# A nanobody against an AbiEi antitoxin domain

A proline sits in a loop of our target, flanked on each side by a serine and then a tyrosine. The target is an AbiEi antitoxin C-terminal domain-containing protein from Candidatus Firestonebacteria, and the binder is a 122-residue nanobody.

Target sequence: MLKNEMNYILRNTATVFTIRELEMQLGMEKAGLLKRRLNYHVKTGDLYAPRRGVYSKDKKYDSFELAAKLYSPSYISFESVLSKEGVIFQRYPGIYIASYLRRTLEVDGREFNYRKLSEKILYNPSGVENTRGYAMAVKERAFLDMLYLNKRYQFDNIRGLDKEKLSALSALYQDSKLEKRLAEILGKKRGKEC

Starting nanobody: QVQLVESGGGSVQPGESLRLSCQASGRLFSFAAMAWYRQAPGKQRELVARIFANGTLNYGDSAWGRFTISRDNTRNTVYLQMTSLNVEDTAVYYCNGLLIYGIDDDEAKDYWGRGTQVTVSS

Backbone model:
Amino acid sequence: MLKNEMNYILRNTATVFTIRELEMQLGMEKAGLLKRRLNYHVKTGDLYAPRRGVYSKDKKYDSFELAAKLYSPSYISFESVLSKEGVIFQRYPGIYIASYLRRTLEVDGREFNYRKLSEKILYNPSGVENTRGYAMAVKERAFLDMLYLNKRYQFDNIRGLDKEKLSALSALYQDSKLEKRLAEILGKKRGKEC
Amino acid sequence: QVQLVESGGGSVQPGESLRLSCQASGRLFSFAAMAWYRQAPGKQRELVARIFANGTLNYGDSAWGRFTISRDNTRNTVYLQMTSLNVEDTAVYYCNGLLIYGIDDDEAKDYWGRGTQVTVSS
């Protein structure tokens, strides 16, 4: 029996809903009927659709929440976290996400950049928080994610990074080149710049 | 590699409570939608409760108002607190982890535990 999809959506604290999530939540096994109902609500202006198969209450949905729901498992990381936390000074209009695939797409005028990490890294929960209804790396995890993919990446301000947390988290990557590069960055910023 | 191990099942009397636990290996847990299903003898497996990675909840009809699902990502564990049990709740309870791959890709991957028996009898 189909539950009322509008009642579910409007009472929910989430801002973004995928058709798959709604099917799982509402108990519908026939995707076509639910999708037709949702599309009708979009046509009447009662819902907004940032893209096909994705719905929101209005145009003011959380773009990080959207990023986390397009492809799963995933978490916000890289430039998105590093810029937000002041580790890099450049601001990027796109969103950067760690996930199981490499993909770039545009949704509602915003670029979403998925970068692939191996299962061993991607599924490790250390340094990934879910306090906002979507997964996001803490700055130390995002720093290491970036350094893992680009050993030569240039960071602007590492003074706020917790060195003990970096050391503990770095082990999850099992990458001696990462460990070497991390030591160079920490030593260079502390002991080699007299 | 994901392994799910249920515990906390057993025999109880009507009106009593049980707490089921499911421990996940491999640190997949924090990204998966986790669920409890049950299957009574001669019946189809049915959803009891689901908790998504973002904390969103979905309860099956049989669980509404009596059962509570929760998760502890630091312990890689999902719980099912069952109260006011009755004989119709007798079933094997299965832990499930669902990995949702993508909006335009239907390669979702499920993981299942071996189940734990709950028996409610007077």

Numbering runs sequentially along each chain and follows no antibody scheme. However plausible they look, all structures and binding effects here are computed, not measured. Each mutant is made from, and compared with, the best design so far, which we call the incumbent.

## The binder's CDR2 and CDR3

Problem: Classify the predicted effect of F52T, in CDR2, on binding as increased, decreased or unchanged.

Solution: Decreased. An aromatic ring gives way to a small, polar side chain, but neither version has a reliable pose, so contacts cannot tell us why. The starting design stays.

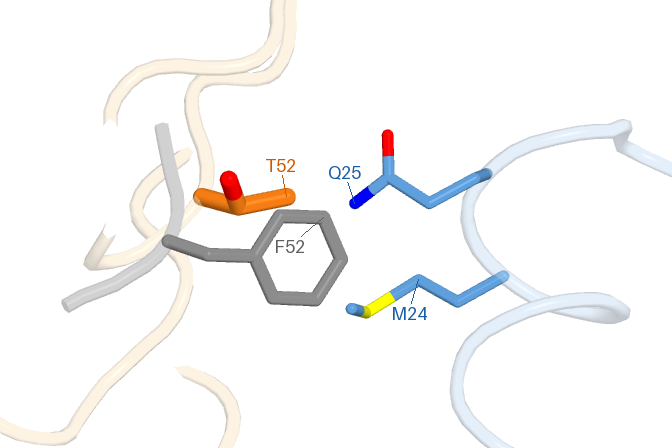
F52T near target M24 and Q25, with the old side chain in gray, the new one in orange and the target's residues in blue. Here and below, any dashes link polar atoms that lie close in one sampled model; some don't hold up in repeat predictions, and the text doesn't count them.

Problem: Is the mutant carrying N58H, also in CDR2, predicted to bind better than the incumbent?

Solution: No, they are on par. The binder's placement is as uncertain with histidine as with asparagine, and we keep N58.

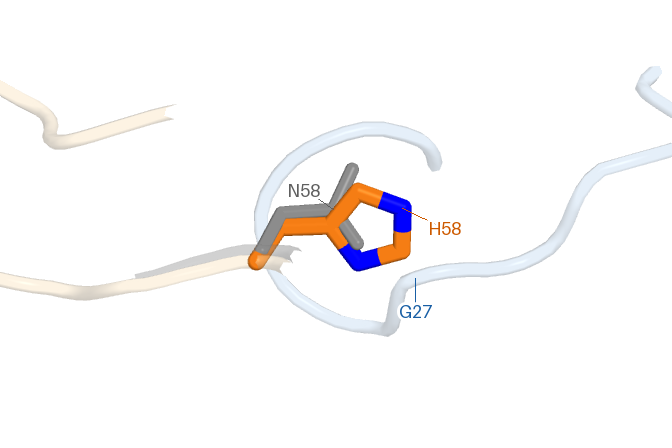
N58H near target G27, with the old binder laid onto the new pose.

Problem: In your opinion, does I103A, in CDR3, push the expected affinity up or down?

Solution: Down. Alanine removes most of a hydrophobic side chain, though without a trustworthy pose we cannot point to a lost contact. The binder keeps I103.

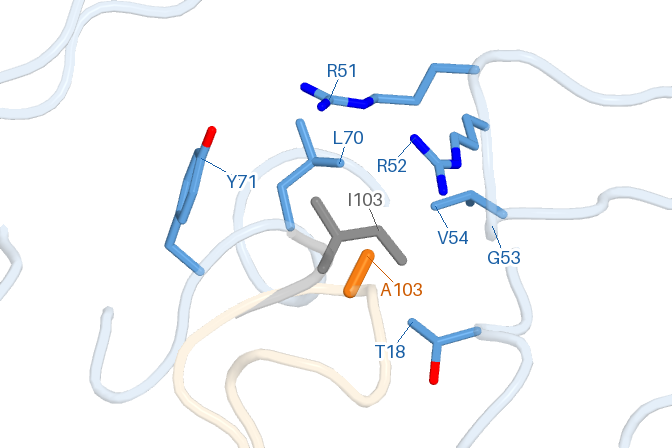
I103A among target T18, R51, V54 and L70.

## The target's Q25 helix and P125 loop

Problem: Take one mutation in each CDR: S30I, T56N and E107R. Is predicted binding increased, decreased or unchanged?

Solution: Increased, and this mutant becomes the incumbent. We now have a pose to read. Binder I30 rests against target P125, a natural pairing of nonpolar side chains. Binder N56 grazes target Y8, N12, E21 and Q25, while binder R107 just reaches target R20 and Y100. The mutations arrive together, so none can claim the gain alone.

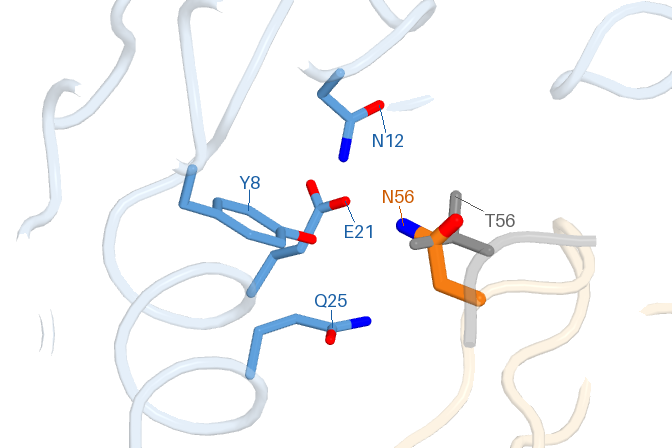
T56N beside target Y8, N12, E21 and Q25.

Problem: Help me check a set of aromatic substitutions, I30W in CDR1 with G102F and D105Y in CDR3. Should we expect a better binder?

Solution: No, a poorer one is predicted, and the incumbent stays. Before the change, binder I30 lies on target P125, the backbone of binder G102 hydrogen-bonds to target Y100, and binder D105 bonds to target R20 and Y100. Afterwards there is no dependable pose. The rings may be too bulky, but we cannot separate their effects.

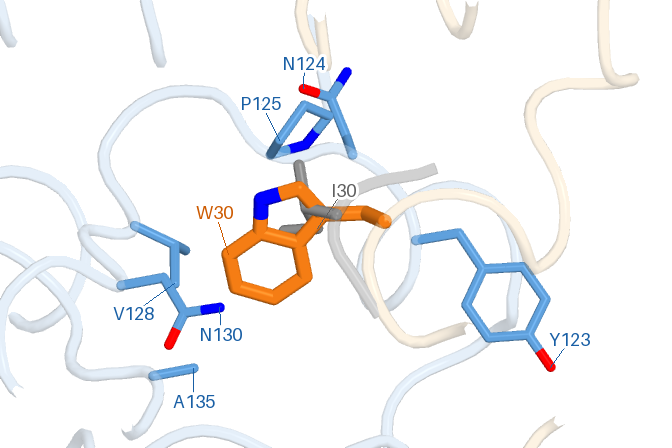
I30W near target Y123, P125, V128 and N130.

Problem: Which way do F52T and N58I in CDR2, together with L99I in CDR3, move the modelled affinity?

Solution: Up, by a wide margin, and all three are carried forward. Binder F52 lies against target M24 and Q25, whereas T52 meets E21 and Q25. Binder position 58 trades a hydrogen bond to the target's M24 backbone for packing against Q25, and position 99 touches target P73 either way.

The neighbours respond too. Binder A33 now contacts target M24, and binder R50 takes over the bond to that residue's backbone while leaning on Q25. Perhaps the combination seats the nanobody more snugly on this helix. Recall that F52T alone fares worse in the starting design, so its effect appears to depend on context.

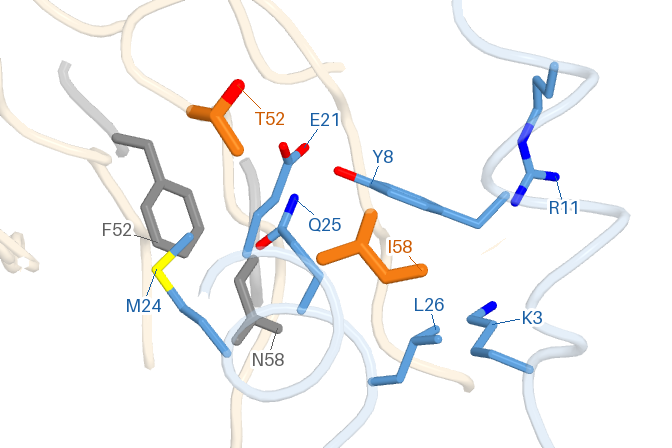
F52T and N58I facing target E21, M24 and Q25.

Problem: Now classify T52N. Does computed binding increase, decrease or hold steady?

Solution: It decreases sharply, so T52 stays. Asparagine replaces threonine's packing on target E21 and Q25 with a hydrogen bond to Q25. Nearby, binder N56 gains a bond to target N12 but loses its bond to E21 and its packing on Y8 and N12. The new hydrogen bonds apparently do not repay the disturbed fit.

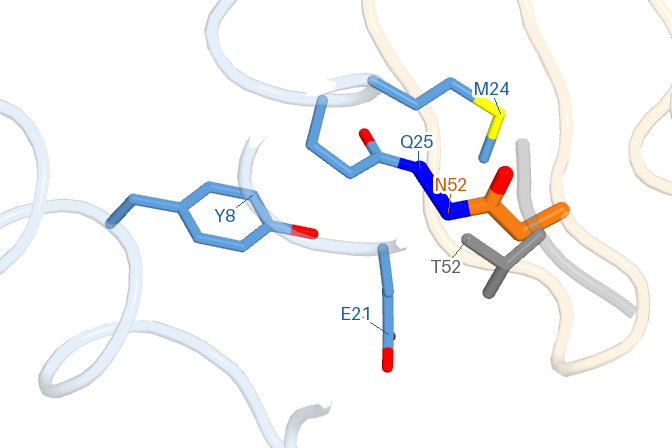
T52N beside target Y8, E21, M24 and Q25.

## Around the target's L70 and P73

Problem: Is a mutant with N56T in CDR2, plus I100G and I103V in CDR3, predicted to outdo the incumbent?

Solution: No, it is predicted to be a far poorer binder, and we set it aside. In the incumbent, N56 engages target Y8, N12, E21 and Q25, and I100 covers target R20 and M24. Binder I103 nestles among target T18, R51, V54 and L70, pairing backbones with L70. The mutant cannot be placed with confidence. Trimming several contacting side chains at once plausibly removes too much support.

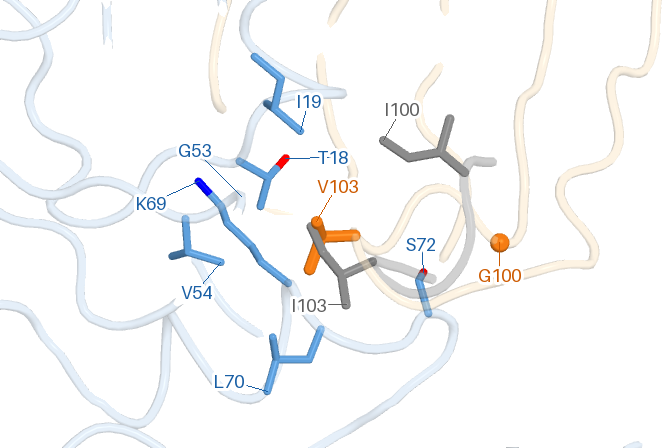
I103V and I100G near target T18, V54, K69 and L70.

Problem: What is your view of I30D and F31T in CDR1 with G102S in CDR3? Does expected affinity go up or down?

Solution: Far down, and none is kept. In the incumbent, I30 touches target P125 and V128 and bonds through its backbone to N130. Binder F31 lies against target P73, S74 and Y123, and the binder's G102 backbone bonds to target R20 and Y100. The mutant has no reliable pose. Polar side chains probably suit the proline and tyrosine surfaces poorly, and serine may restrict a backbone shape that glycine allows.

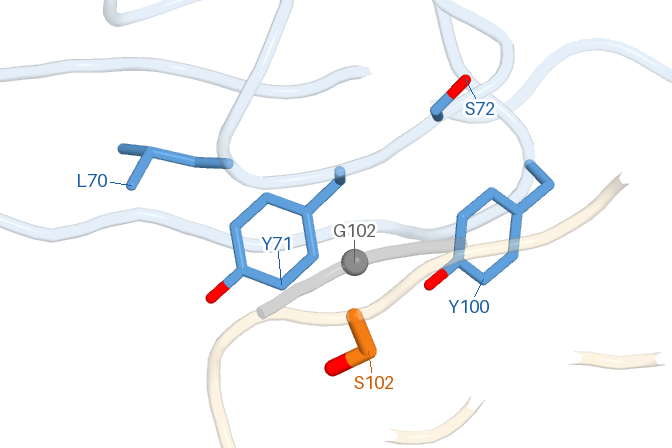
G102S beside target L70, Y71, S72 and Y100.

Problem: Consider I103V by itself. Is predicted binding increased, decreased or unchanged?

Solution: Essentially unchanged, and the incumbent keeps I103. Valine, one carbon smaller, loses touch with target R51 and V54 but retains T18, L70 and the backbone hydrogen bond. That seems to suffice, which suggests that the earlier setback involving I103V owes more to N56T, I100G or the combination.

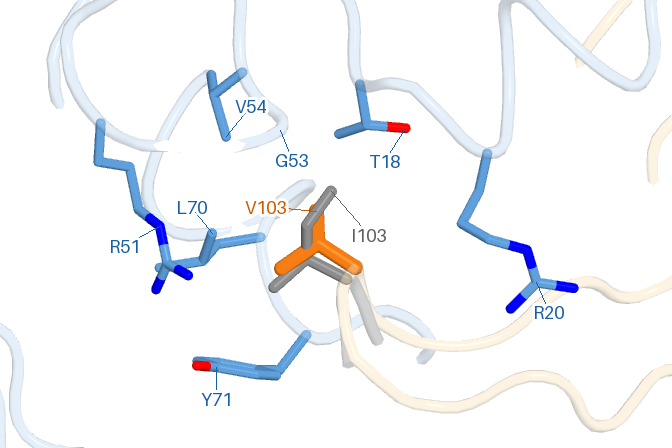
I103V among target T18, R51, V54 and L70.

Problem: Would you expect N54E and N56Y in CDR2, with Y101R in CDR3, to make a better binder than the incumbent?

Solution: No, the prediction is much poorer, and the incumbent stands. Binder N54 contacts target K69 and G133, whereas E54 brings a negative charge close to target E21, a likely source of repulsion. Binder Y56 touches target Q25 but lacks asparagine's hydrogen bonds and its contacts with Y8 and N12. Binder R101 keeps target Y100 and pairs backbones with S72, but gives up P73. The whole pose also shifts, which makes blame harder to assign.

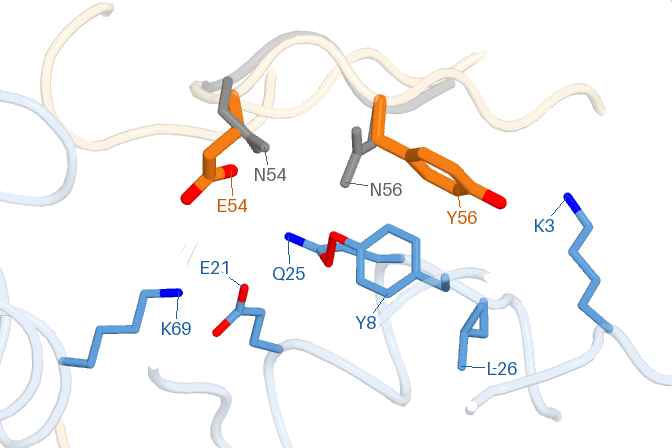
N56Y and N54E near target Y8, E21, Q25 and K69, with the old binder laid onto the new pose.

## The surfaces at target R20 and Y123

Problem: Does D106Q, in CDR3, push the computed affinity up or down?

Solution: Neither direction, it seems. Both aspartate and glutamine only brush target R20, so the negative charge probably contributes little. The binder keeps D106.

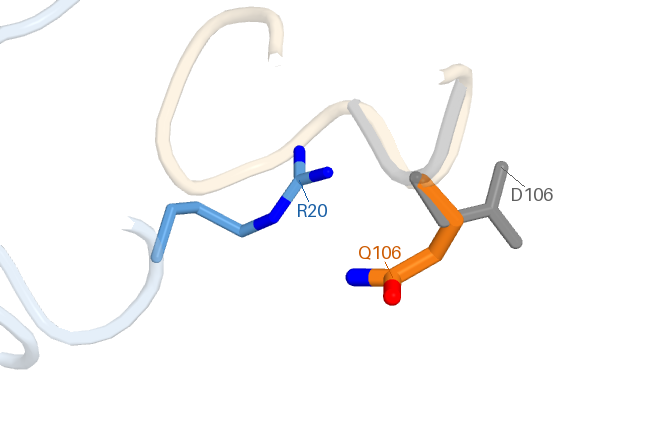
D106Q beside target R20.

Problem: How would you classify the predicted effect of F29S, in CDR1, on binding?

Solution: Increased, and the mutant becomes the incumbent. Binder F29 has no consistent contact with the target, and S29 merely skims target N130 and A135. The pose shifts, however. Binder V2 now meets target Y123, and binder R27 bonds to the backbone of target S74 and lies against Y75. In exchange, binder R27 loses its bond to the target's K120 backbone, binder L28 leaves target Y123, and binder I30 leaves target P125. The benefit probably comes from this resettling more than from serine's own contacts.

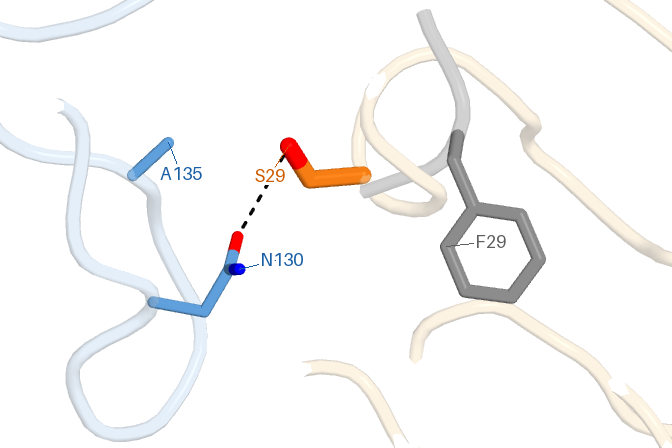
F29S near target N130 and A135, with the old binder laid onto the new pose.

Problem: Is the version with L98V, I100L and A108K, all in CDR3, modelled as a better binder than the incumbent?

Solution: No, they are on par, and the incumbent stays. Binder V98 presses on target M24, which L98 only grazes. Binder L100 keeps isoleucine's contact with target R20 and adds M24, while position 108 hardly reaches R20 either way. Elsewhere, binder R50 and T52 gain contacts as R27 and A32 lose some, so the changes may simply cancel.

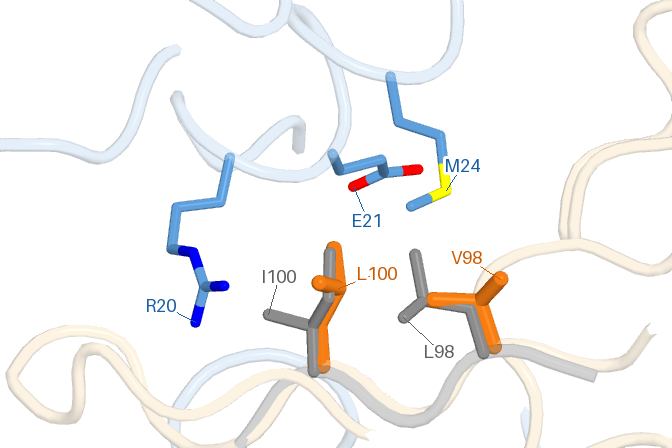
I100L and L98V beside target R20, E21 and M24.

Problem: Where do I58F in CDR2, with I99L and I100N in CDR3, send the predicted affinity?

Solution: Steeply down, and none is adopted. Binder position 58 touches target Q25 with either side chain. Binder I99 rests on target P73 and Y123, but L99 finds no lasting partner, and binder N100 meets target Y100 in place of R20. Binder R27 also loses target S74 and Y75, and binder A32 loses M24, although binder R50 and Y101 gain contacts. Weaker nonpolar packing by CDR3 is a reasonable suspect, but no mutation is isolated here.

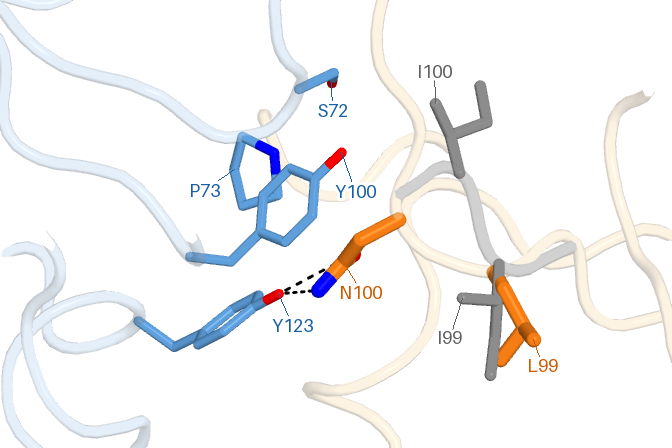
I100N and I99L near target S72, P73, Y100 and Y123, with the old binder laid onto the new pose.

## The whole interface

The best design carries F29S, S30I, F52T, T56N, N58I, L99I and E107R. It has a confidently modelled interface and is predicted to bind far better than the start.

Final nanobody: QVQLVESGGGSVQPGESLRLSCQASGRLSIFAAMAWYRQAPGKQRELVARITANGNLIYGDSAWGRFTISRDNTRNTVYLQMTSLNVEDTAVYYCNGLIIYGIDDDRAKDYWGRGTQVTVSS

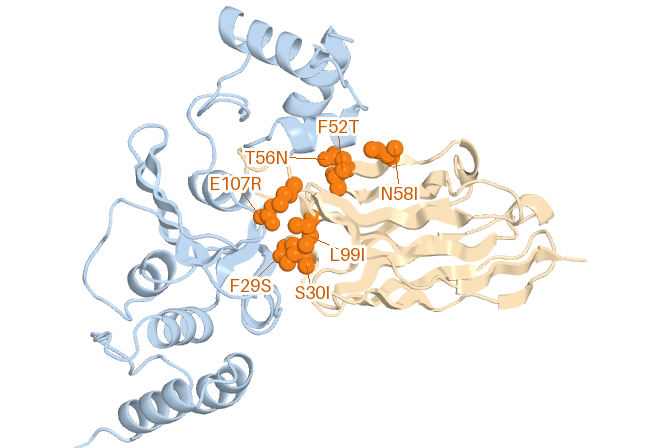
The final complex, with the target in pale blue, the binder in pale orange and the side chains that differ from the start as orange spheres.

What does this target want? Around its P73 and Y123, the predictions favor nonpolar packing, supplied by binder V2, I30, I99 and Y101, with binder R27 hydrogen-bonding to the target's backbone alongside. On the helical face they favor compact, uncharged side chains: binder A32 and A33 on target M24, I58 on target Q25, N54 bonding to target E21 and K69, and N56 to target Y8 and N12. In this setting, threonine is much preferred to asparagine at binder position 52, although it has no steady contact in the final model.

Further along CDR3, the predictions favor an aliphatic residue at 100 against target R20, glycine at 102 beside target Y100, and isoleucine or valine at 103 against target T18 and L70. Binder D104 adds a hydrogen bond to target Y71 and a salt bridge with target R103, though no mutant tests it.

The predictions disfavor alanine at binder position 103 and prefer serine to phenylalanine at 29. On the less direct evidence of combined mutations, they also argue against an acid near target E21, aromatic bulk at binder positions 30, 102 and 105, and polar or very small replacements for the binder's hydrophobic residues at 30, 31 and 100.